The target is an RsiG-like domain-containing protein from an Acidimicrobiaceae bacterium.

Target sequence: MASLREEVAEVLSPSFIDDIGSISVEELRRRRDQAIHIESVVSYTRRLVQAMIDIAEASNATSDSSELIGELSEILSDGNPHSSAGRLVEVEISEEASLQADQFLQDSLAGPPSKSDRLAETEREISEMRQQLHSVLDLLSSELVEQYKNGRASVEGLLEDVRKG

Starting minibinder: MSEESRLRREALKYYVAVMSSDDKRFRAKVLKIVIIILELIKKDDPESYRIARRLLALLERIVRRHRRR

Structure prediction before any mutation:
């Protein structure tokens, strides 16, 4: 399995987009689907690192074992969460993609300097990757629309692309 | 993959699932439970692991029940 860095590098390479005006609609869709998949893994990884930052900040308020158990009893006996009208974001990611994200973070967070500094650097790096992927996706999506206007793509295919996204 | 790594991964996943929720009290509750699970994993003894597994199972139920809304 290719690493997340390798797959991102492929999608962000100039050769991924420099011929999009001359390839088939089927290849254009395949590349867009590839970029969508990689962006979803990058977005998940970004959220993982943001979660790690939240945990690190919250863990600075240390508690001993008996205090933790007391807090847990209070938390579980609290008014039920259903009284809140919150909406959860569903996070559905394949096991393979989850392992890719974990490996990226393991590699990025290894070694000095401090873990806090590496978390901040990693969050910035993955956010930049995400931004660059969005730019590629915009370009591929714009080209798919142009193929429809030129009569190279079916109306049914265009409707499916719009519904996806 | 060790059970320690698996428990850590699952706990983090539950927080990731709720971290964008508008329900601030629920997010804080889940975060605190996750921190407790991670502290128990650090102790690295059989009793702490048993408690961590039970908390993780409970956390799953709490998050799933909240998602039903």
């Amino acid at each position: 399995m290719a690493s997340l860095r390798e797959e991102v590098a492929e999608v962000l390479s100039p050769s991924f987009i420099d011929d999009i005006g001359s390839i088939s609609v089927e290849e254009l869709r395949r590349r867009r689907d590839q970029a969508i998949h990689i962006e979803s893994v990058v977005s998940y990884t970004r959220r993982l690192v943001q979660a790690m930052i939240d945990i690190a900040e919250a863990s600075n308020a240390t508690s001993d074992s008996s205090e933790l158990i007391g807090e847990l009893s209070e938390i579980l006996s609290d008014g039920n969460p259903h009284s809140s009208a919150g909406r959860l974001v569903e996070v559905e990611i394949s096991e393979e993609a989850s392992l890719q994200a974990d490996q990226f973070l393991q590699d990025s967070l290894a070694g000095p300097p401090s873990k806090s500094d590496r978390l901040a650097e990693t969050e910035r790096e993955i956010s930049e990757m995400r931004q660059q992927l969005h730019s590629v996706l915009d370009l591929l999506s714009s080209e798919l629309v142009e193929q429809y206007k030129n009569g190279r793509a079916s109306v049914e295919g265009l409707l499916e692309d719009v519904r996806k996204g | 993959m060790s059970e320690e790594s698996r428990l850590r991964r699952e706990a983090l996943k539950y927080y990731v699932a709720v971290m964008s929720s508008d329900d601030k009290r629920f997010r804080a509750k889940v975060l605190k439970i996750v921190i407790i699970i991670l502290e128990l994993i650090k102790k690295d003894d059989p009793e702490s692991y048993r408690i961590a597994r039970r908390l993780l199972a409970l956390l799953e139920r709490i998050v799933r029940r909240h998602r039903r809304r």

All structures and outcomes here come from computer prediction, and none has been measured.

## Mutant 1

A17->F/D23->T is predicted to be harmful. In the binder's first helix, A17 only grazes target V89, whereas F17 reaches target E90 and V91. Binder loop position 23 has no lasting contact before or after. Meanwhile, binder K29 and K32 lose target I75, which may outweigh the ring's added contact. The starting design stays.

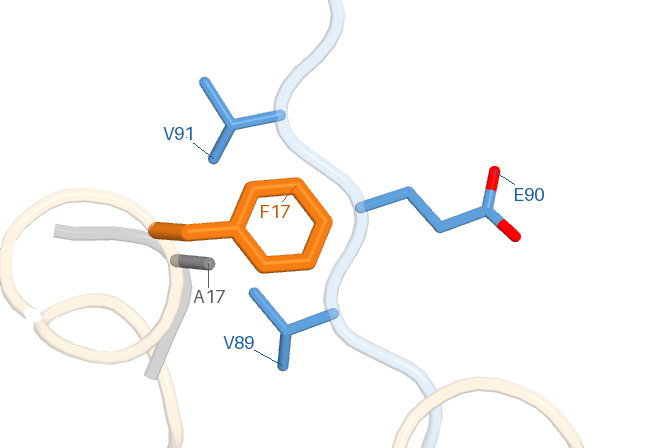
A17->F near target V89, E90 and V91, with the old side chain gray, the new one orange and target residues blue. Each close-up shows one of several predicted models, with close polar atoms joined by dashes; some don't hold up in repeat predictions, and the text doesn't count them.

## Mutant 2

M19->N/L31->E comes out far behind in the prediction. Binder M19 lies against target R47, Q50 and A51, and L31, in the second helix, against target I55. The mutant cannot be placed reliably, so its contacts are unknown. Asparagine shortens the reach at 19, and glutamate puts a charge against a nonpolar side chain; either could be costly. Neither is kept.

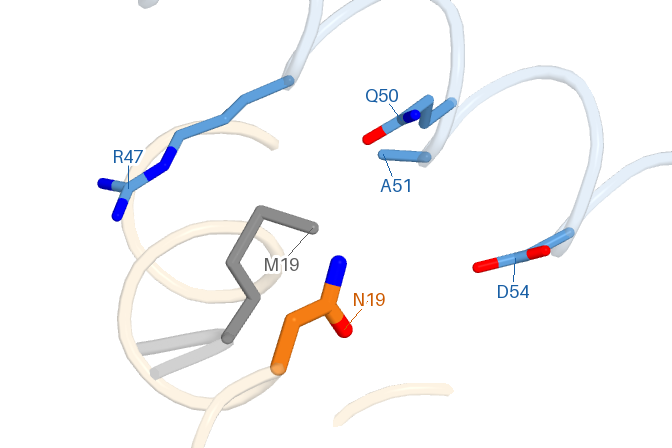
M19->N with target R47, Q50, A51 and D54.

## Mutant 3

L31->V/L55->F is predicted to weaken binding greatly. Binder L31 meets target I55, and binder L55, in the third helix, meets target L72. Both swaps remain hydrophobic, yet the model finds no trustworthy arrangement. Shape may be the problem, since valine is shorter and phenylalanine bulkier than leucine. Both leucines stay.

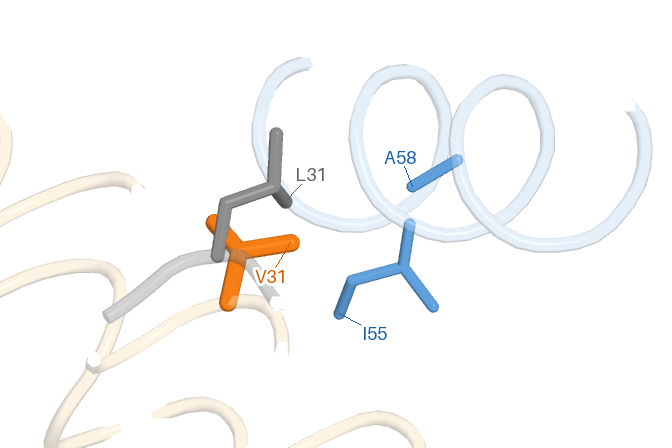
L31->V with target I55 and A58.

## Mutant 4

With L38->T/R65->K, the modelled interaction gets weaker. Binder L38 rests on target I55, a contact the smaller, polar threonine does not hold. Binder R65 has a backbone hydrogen bond to target H82, while K65 only brushes target N80 and S83. Binder V16 also loses its backbone hydrogen bond to target R47. New contacts from binder L12, K13 and V34 apparently do not compensate, and the pair is dropped.

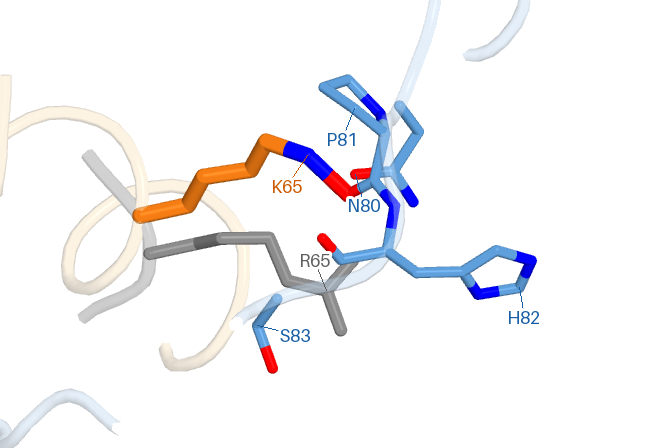
R65->K with target N80, P81, H82 and S83.

## Mutant 5

K29->Q/K32->D is predicted to be very harmful. Both lysines, in the binder's second helix, lean on target I75, and K32 also touches target E71. The mutant's placement is too uncertain to read. Lysine offers a long carbon chain as well as a positive charge, so a short aspartate could both uncover I75 and repel E71. The lysines remain.

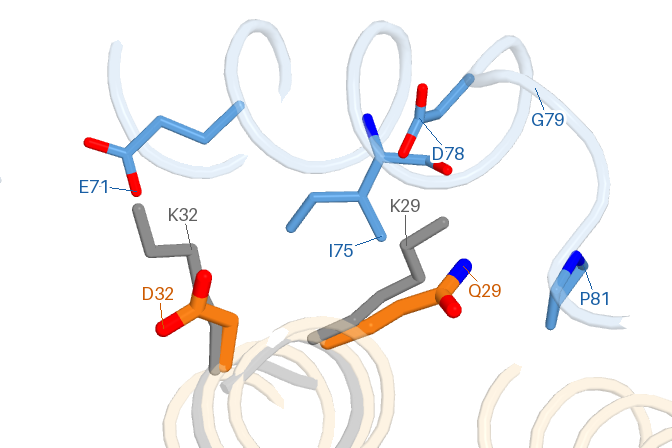
K29->Q/K32->D laid onto the earlier design's pose, with target E71, I75, D78, G79 and P81.

## Mutant 6

V18->H/I33->M falls far behind in the prediction and is discarded. Binder V18 sits at the edge of target L88, and binder I33 presses on target I75. No dependable complex emerges after the swaps. Replacing compact, branched side chains with a polar ring and a flexible chain might disturb the interface or the binder's own fold.

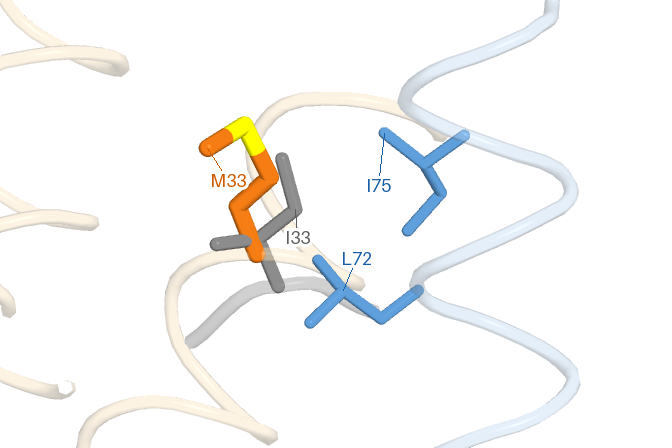
I33->M with target L72 and I75.

## Mutant 7

I36->L/K43->D is predicted to weaken binding. Binder L36 meets target L68 and L72 just as I36 does, but D43 lacks the hydrogen bond from binder K43 to target S65. The binder shifts: its third helix gains contacts with target I75 and S83, while its K29, K32 and E39 lose theirs. Either swap could cause this loosening of the second helix, and neither is carried forward.

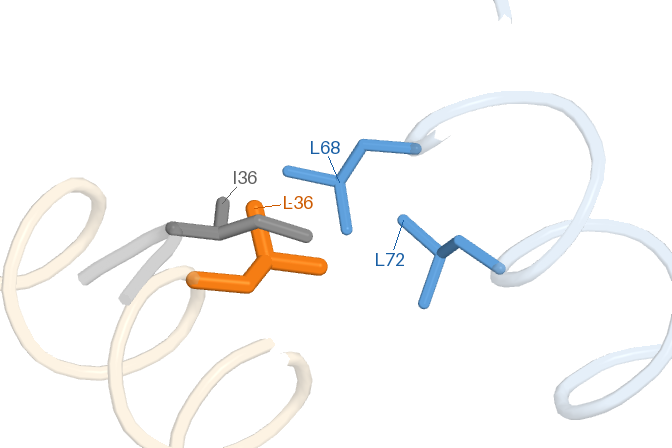
I36->L with target L68 and L72.

## Mutant 8

M19->R/H66->A comes out ahead in the prediction. Binder R19 gives up methionine's contacts with target R47 and A51, keeps target Q50, and forms a salt bridge with target D54. In the third helix, H66 lies against target P81 and L88, whereas A66 only skims target A85 and L88.

Binder V16 loses its hydrogen bond to target R47, but binder A17 gains a backbone-to-backbone one with target V89. The salt bridge is a plausible source of the gain, though the smaller residue at 66 may also let the target's loop settle. This becomes the best design so far.

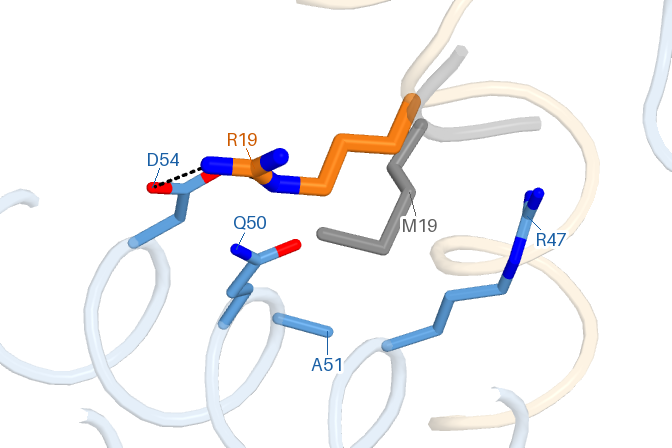
M19->R with target R47, Q50, A51 and D54.

## Mutant 9

I33->L/R69->Q is predicted to be harmless, but no improvement, and is not kept. Binder L33 touches target L72 and I75 only lightly, and binder K32 also slips off I75. At the binder's tail, position 69 trades a faint contact with target H82 for one with S83. Some loosening around target I75 seems tolerable.

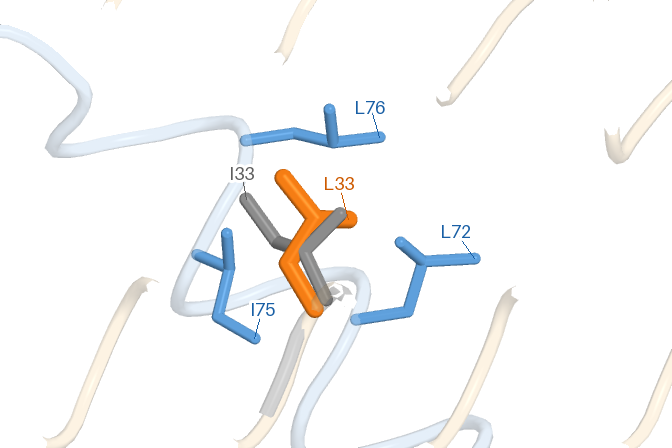
I33->L with target L72, I75 and L76.

## Mutant 10

With V18->W/L55->Y, the modelled interaction gets much weaker. Binder position 18 still meets target L88, and binder position 55 still meets target L72, so the contacts do not explain the drop. Mutants 3 and 6 also put rings at these positions and fare badly, suggesting limited room, although each has a second swap. Both swaps are dropped.

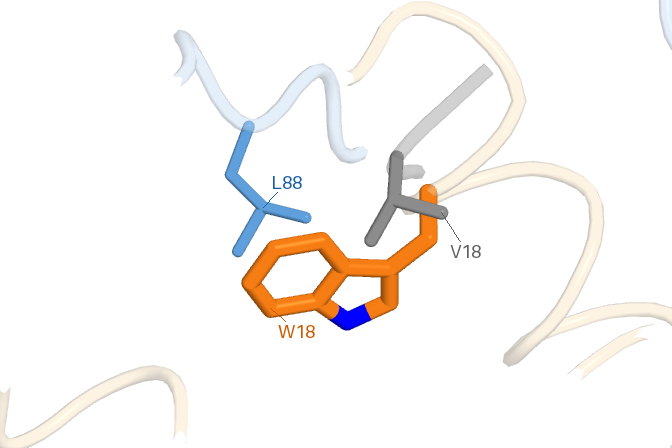
V18->W with target L88.

## Mutant 11

Y15->L/S21->K is predicted to be strongly harmful. Binder Y15 covers target A51 and D54 and hydrogen-bonds to D54; L15 touches target A51 and I55 but leaves D54. In the binder's loop, K21 improves on serine's faint contacts, hydrogen-bonding to target S84 and the G86 backbone and lying along L88. Losing the ring may cost more than these additions return, though lysine could share the blame. The mutant is set aside.

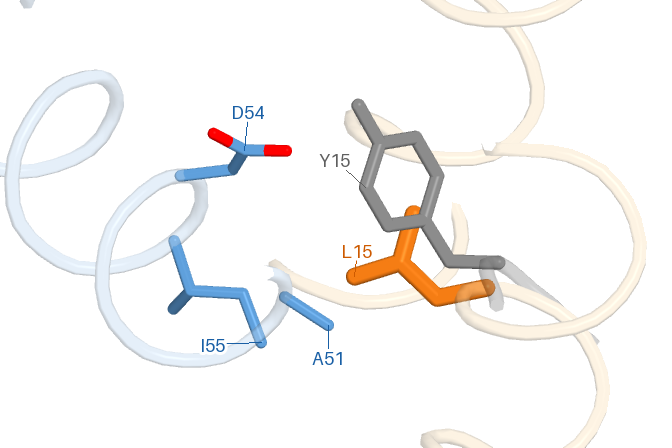
Y15->L with target A51, D54 and I55.

## Mutant 12

A66->V/R67->M comes out about level in the prediction. Binder V66 makes fuller contact with target L88 than alanine does. Binder M67 lies against target L88 and E90, but lacks arginine's salt bridge to E90 and hydrogen bond to the target V89 backbone. Added nonpolar contact may offset the lost polar ones. The best design so far is unchanged.

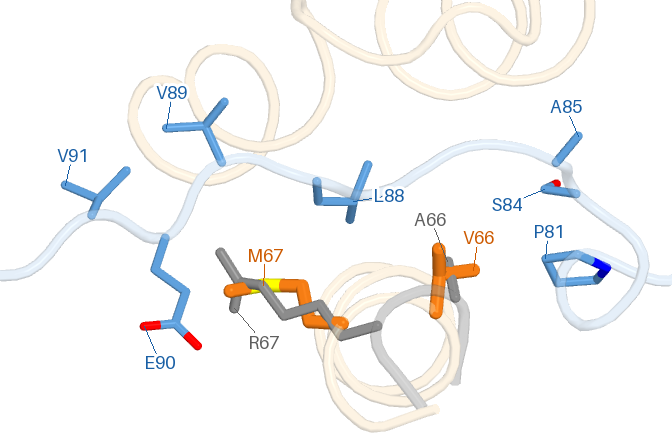
A66->V/R67->M with target P81, S84, A85, L88, V89, E90 and V91.

## Mutant 13

L58->D/R69->A leaves predicted binding about the same. Binder L58 rests against target L76, which D58 hardly reaches, while binder A69 settles against target S83. A charge replacing a contacting leucine is often costly, so position 58 may be peripheral, or the new tail contact may compensate. Neither swap is adopted.

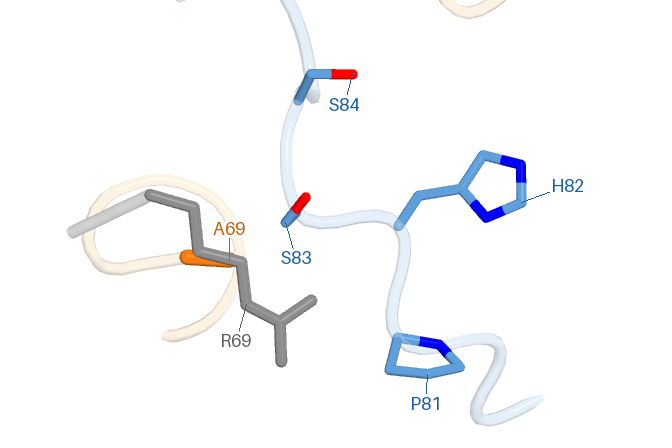
R69->A with target P81, H82, S83 and S84.

## Mutant 14

R19->Q/R67->A is predicted to be harmful. Binder Q19 hydrogen-bonds to the backbone of target R47 instead of pairing with target D54. Binder A67 loses the links to target E90 and V89 and only grazes L88. Since mutant 12 tolerates losing the salt bridge at 67, suspicion falls on position 19, though alanine also removes bulk that methionine supplies. Both arginines stay.

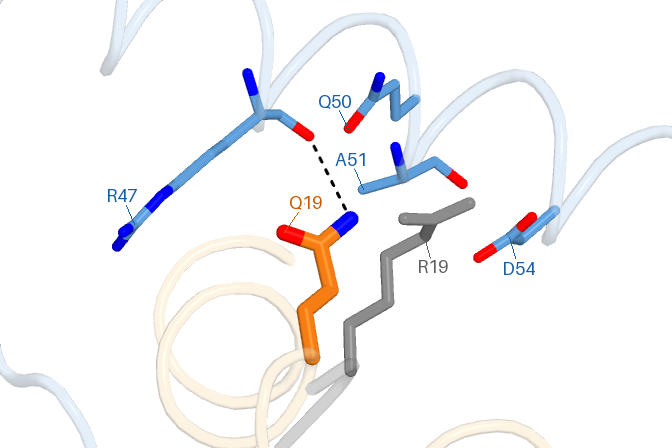
R19->Q with target R47, Q50, A51 and D54.

## Mutant 15

V18->L/F26->L comes out behind in the prediction. Binder L18 keeps valine's contact with target L88. The ring of binder F26 lies against target P81 and A85, but L26 holds neither, and binder R9 and L58 lose their links to target S98 and L76. Reduced cover of the target's loop is one possible cause; a larger residue at 18 is another. The pair is not kept.

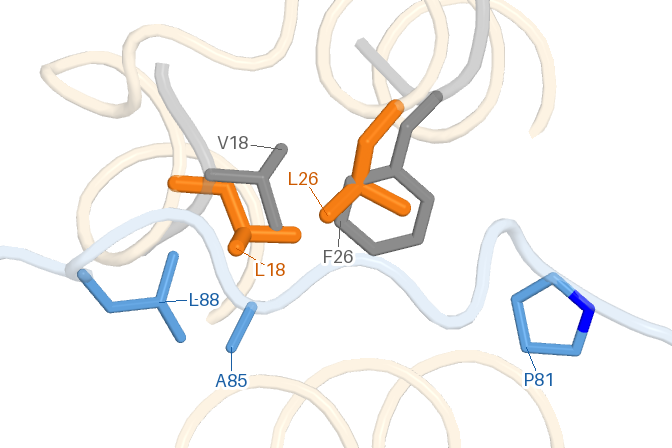
V18->L/F26->L with target P81, A85 and L88.

## Mutant 16

Y14->L/A17->M is predicted to strengthen binding. Binder position 14 has no persistent target contact with either residue, so any effect is probably indirect. Binder M17 extends onto target E90 and V91. The backbone hydrogen bond to target V89 passes from binder position 17 to S20, and binder V16 regains its bond to target R47, while L12 and V18 lose contacts.

Phenylalanine reaches the same patch in mutant 1, which falls behind, so reaching it is no guarantee. Methionine's flexibility may fit better, but the accompanying swaps and parent designs differ. This is now the best design so far.

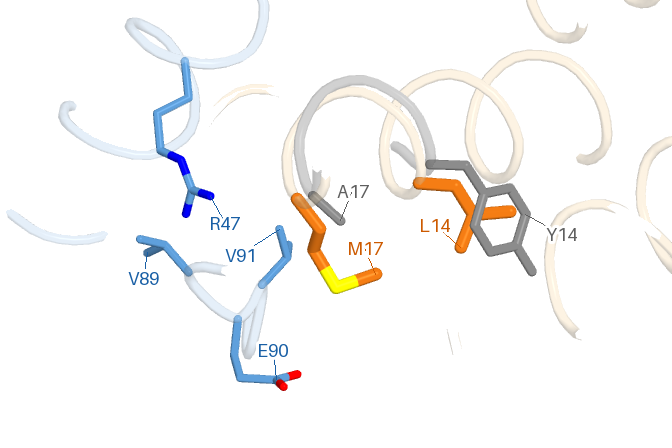
Y14->L/A17->M with target R47, V89, E90 and V91.

## Mutant 17

Y15->F/R67->E is predicted to be harmless, without a gain. Binder F15 loses the hydrogen bond to target D54 but still covers target A51 and D54, and adds I55. Taken with mutant 11, this suggests the ring matters more than its hydroxyl. Binder E67 brings a like charge close to target E90, but binder R64 takes over the salt bridge, perhaps masking a cost. Neither swap is retained.

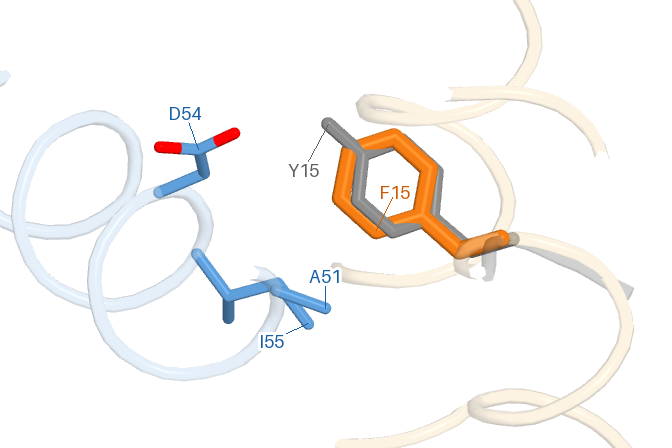
Y15->F with target A51, D54 and I55.

## Mutant 18

With S21->N/E39->Q, the modelled interaction hardly changes. Binder N21 hydrogen-bonds to the backbone of target G86 and R87, which serine only brushes. However, binder S20 lets go of target V89, and binder M17 bonds there instead. Binder Q39 trades glutamate's contact with target S65 for a faint one with L68. Gains and losses seem to cancel, and the swaps are left out.

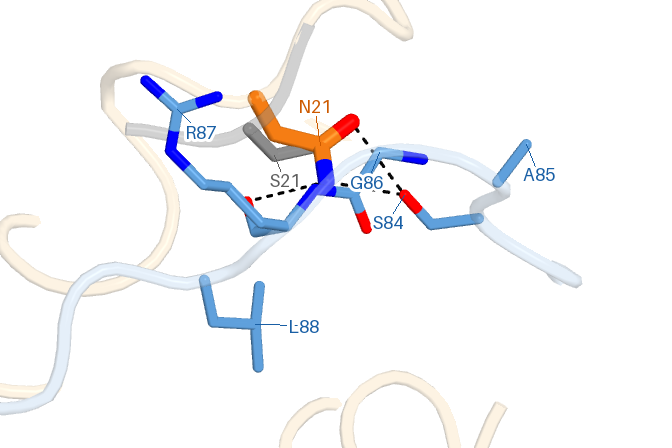
S21->N with target S84, A85, G86, R87 and L88.

## Mutant 19

E39->Q/R69->Q finishes roughly even in the prediction and is not kept. Binder Q39 again leaves target S65, and binder Q69 skims the target's loop as lightly as arginine does. Binder K32 gains a salt bridge with target E71 without evident benefit. Neither swapped position appears to need its charge.

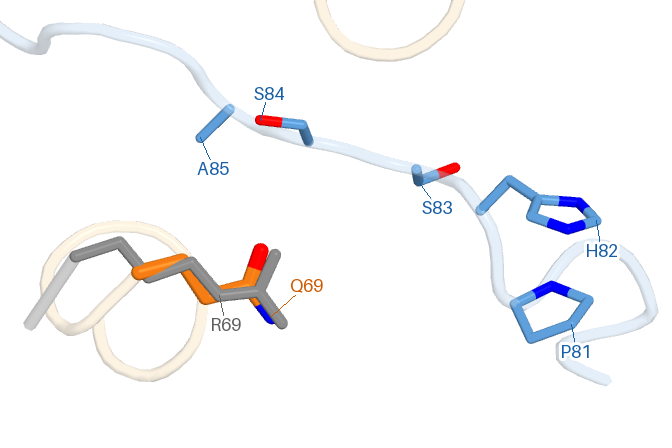
R69->Q with target P81, H82, S83, S84 and A85.

## What the predictions favor

The best design overall is mutant 16, carrying Y14->L/A17->M/M19->R/H66->A. It comes out far ahead of the start in the prediction, with a confidently modelled interface.

Final sequence: MSEESRLRREALKLYVMVRSSDDKRFRAKVLKIVIIILELIKKDDPESYRIARRLLALLERIVRRARRR

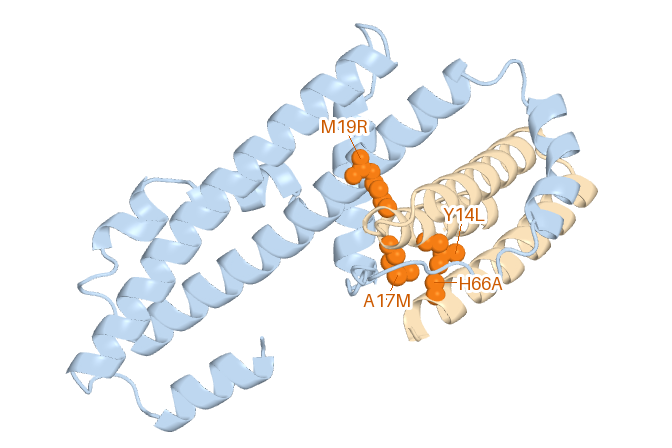
The whole final complex, with the target pale blue, the binder pale orange and side chains that differ from the start as orange spheres.

Because every mutant pairs two swaps, preferences at single positions are inferences. On the binder's first helix, the predictions favor an aromatic ring at 15 over target A51 and D54, arginine at 19 to pair with D54, and methionine at 17 against target E90 and V91. Binder V16 and S20 add hydrogen bonds to target R47 and V89.

The target's nonpolar surface of I55, L68, L72 and I75 appears to want closely fitting aliphatic side chains: leucine at binder 31, 38 and 55, isoleucine at 36, and isoleucine or leucine at 33. Long lysines at binder 29 and 32 help cover target I75. Binder positions 39, 58, 66, 67 and 69 look more forgiving.

The predictions argue against enlarging binder V18, putting rings at 55, shortening 31 or 38, removing the rings at 15 and 26, and placing acidic residues at 31, 32 or 43. They favor keeping these close fits over simply adding hydrogen bonds to the target's loop.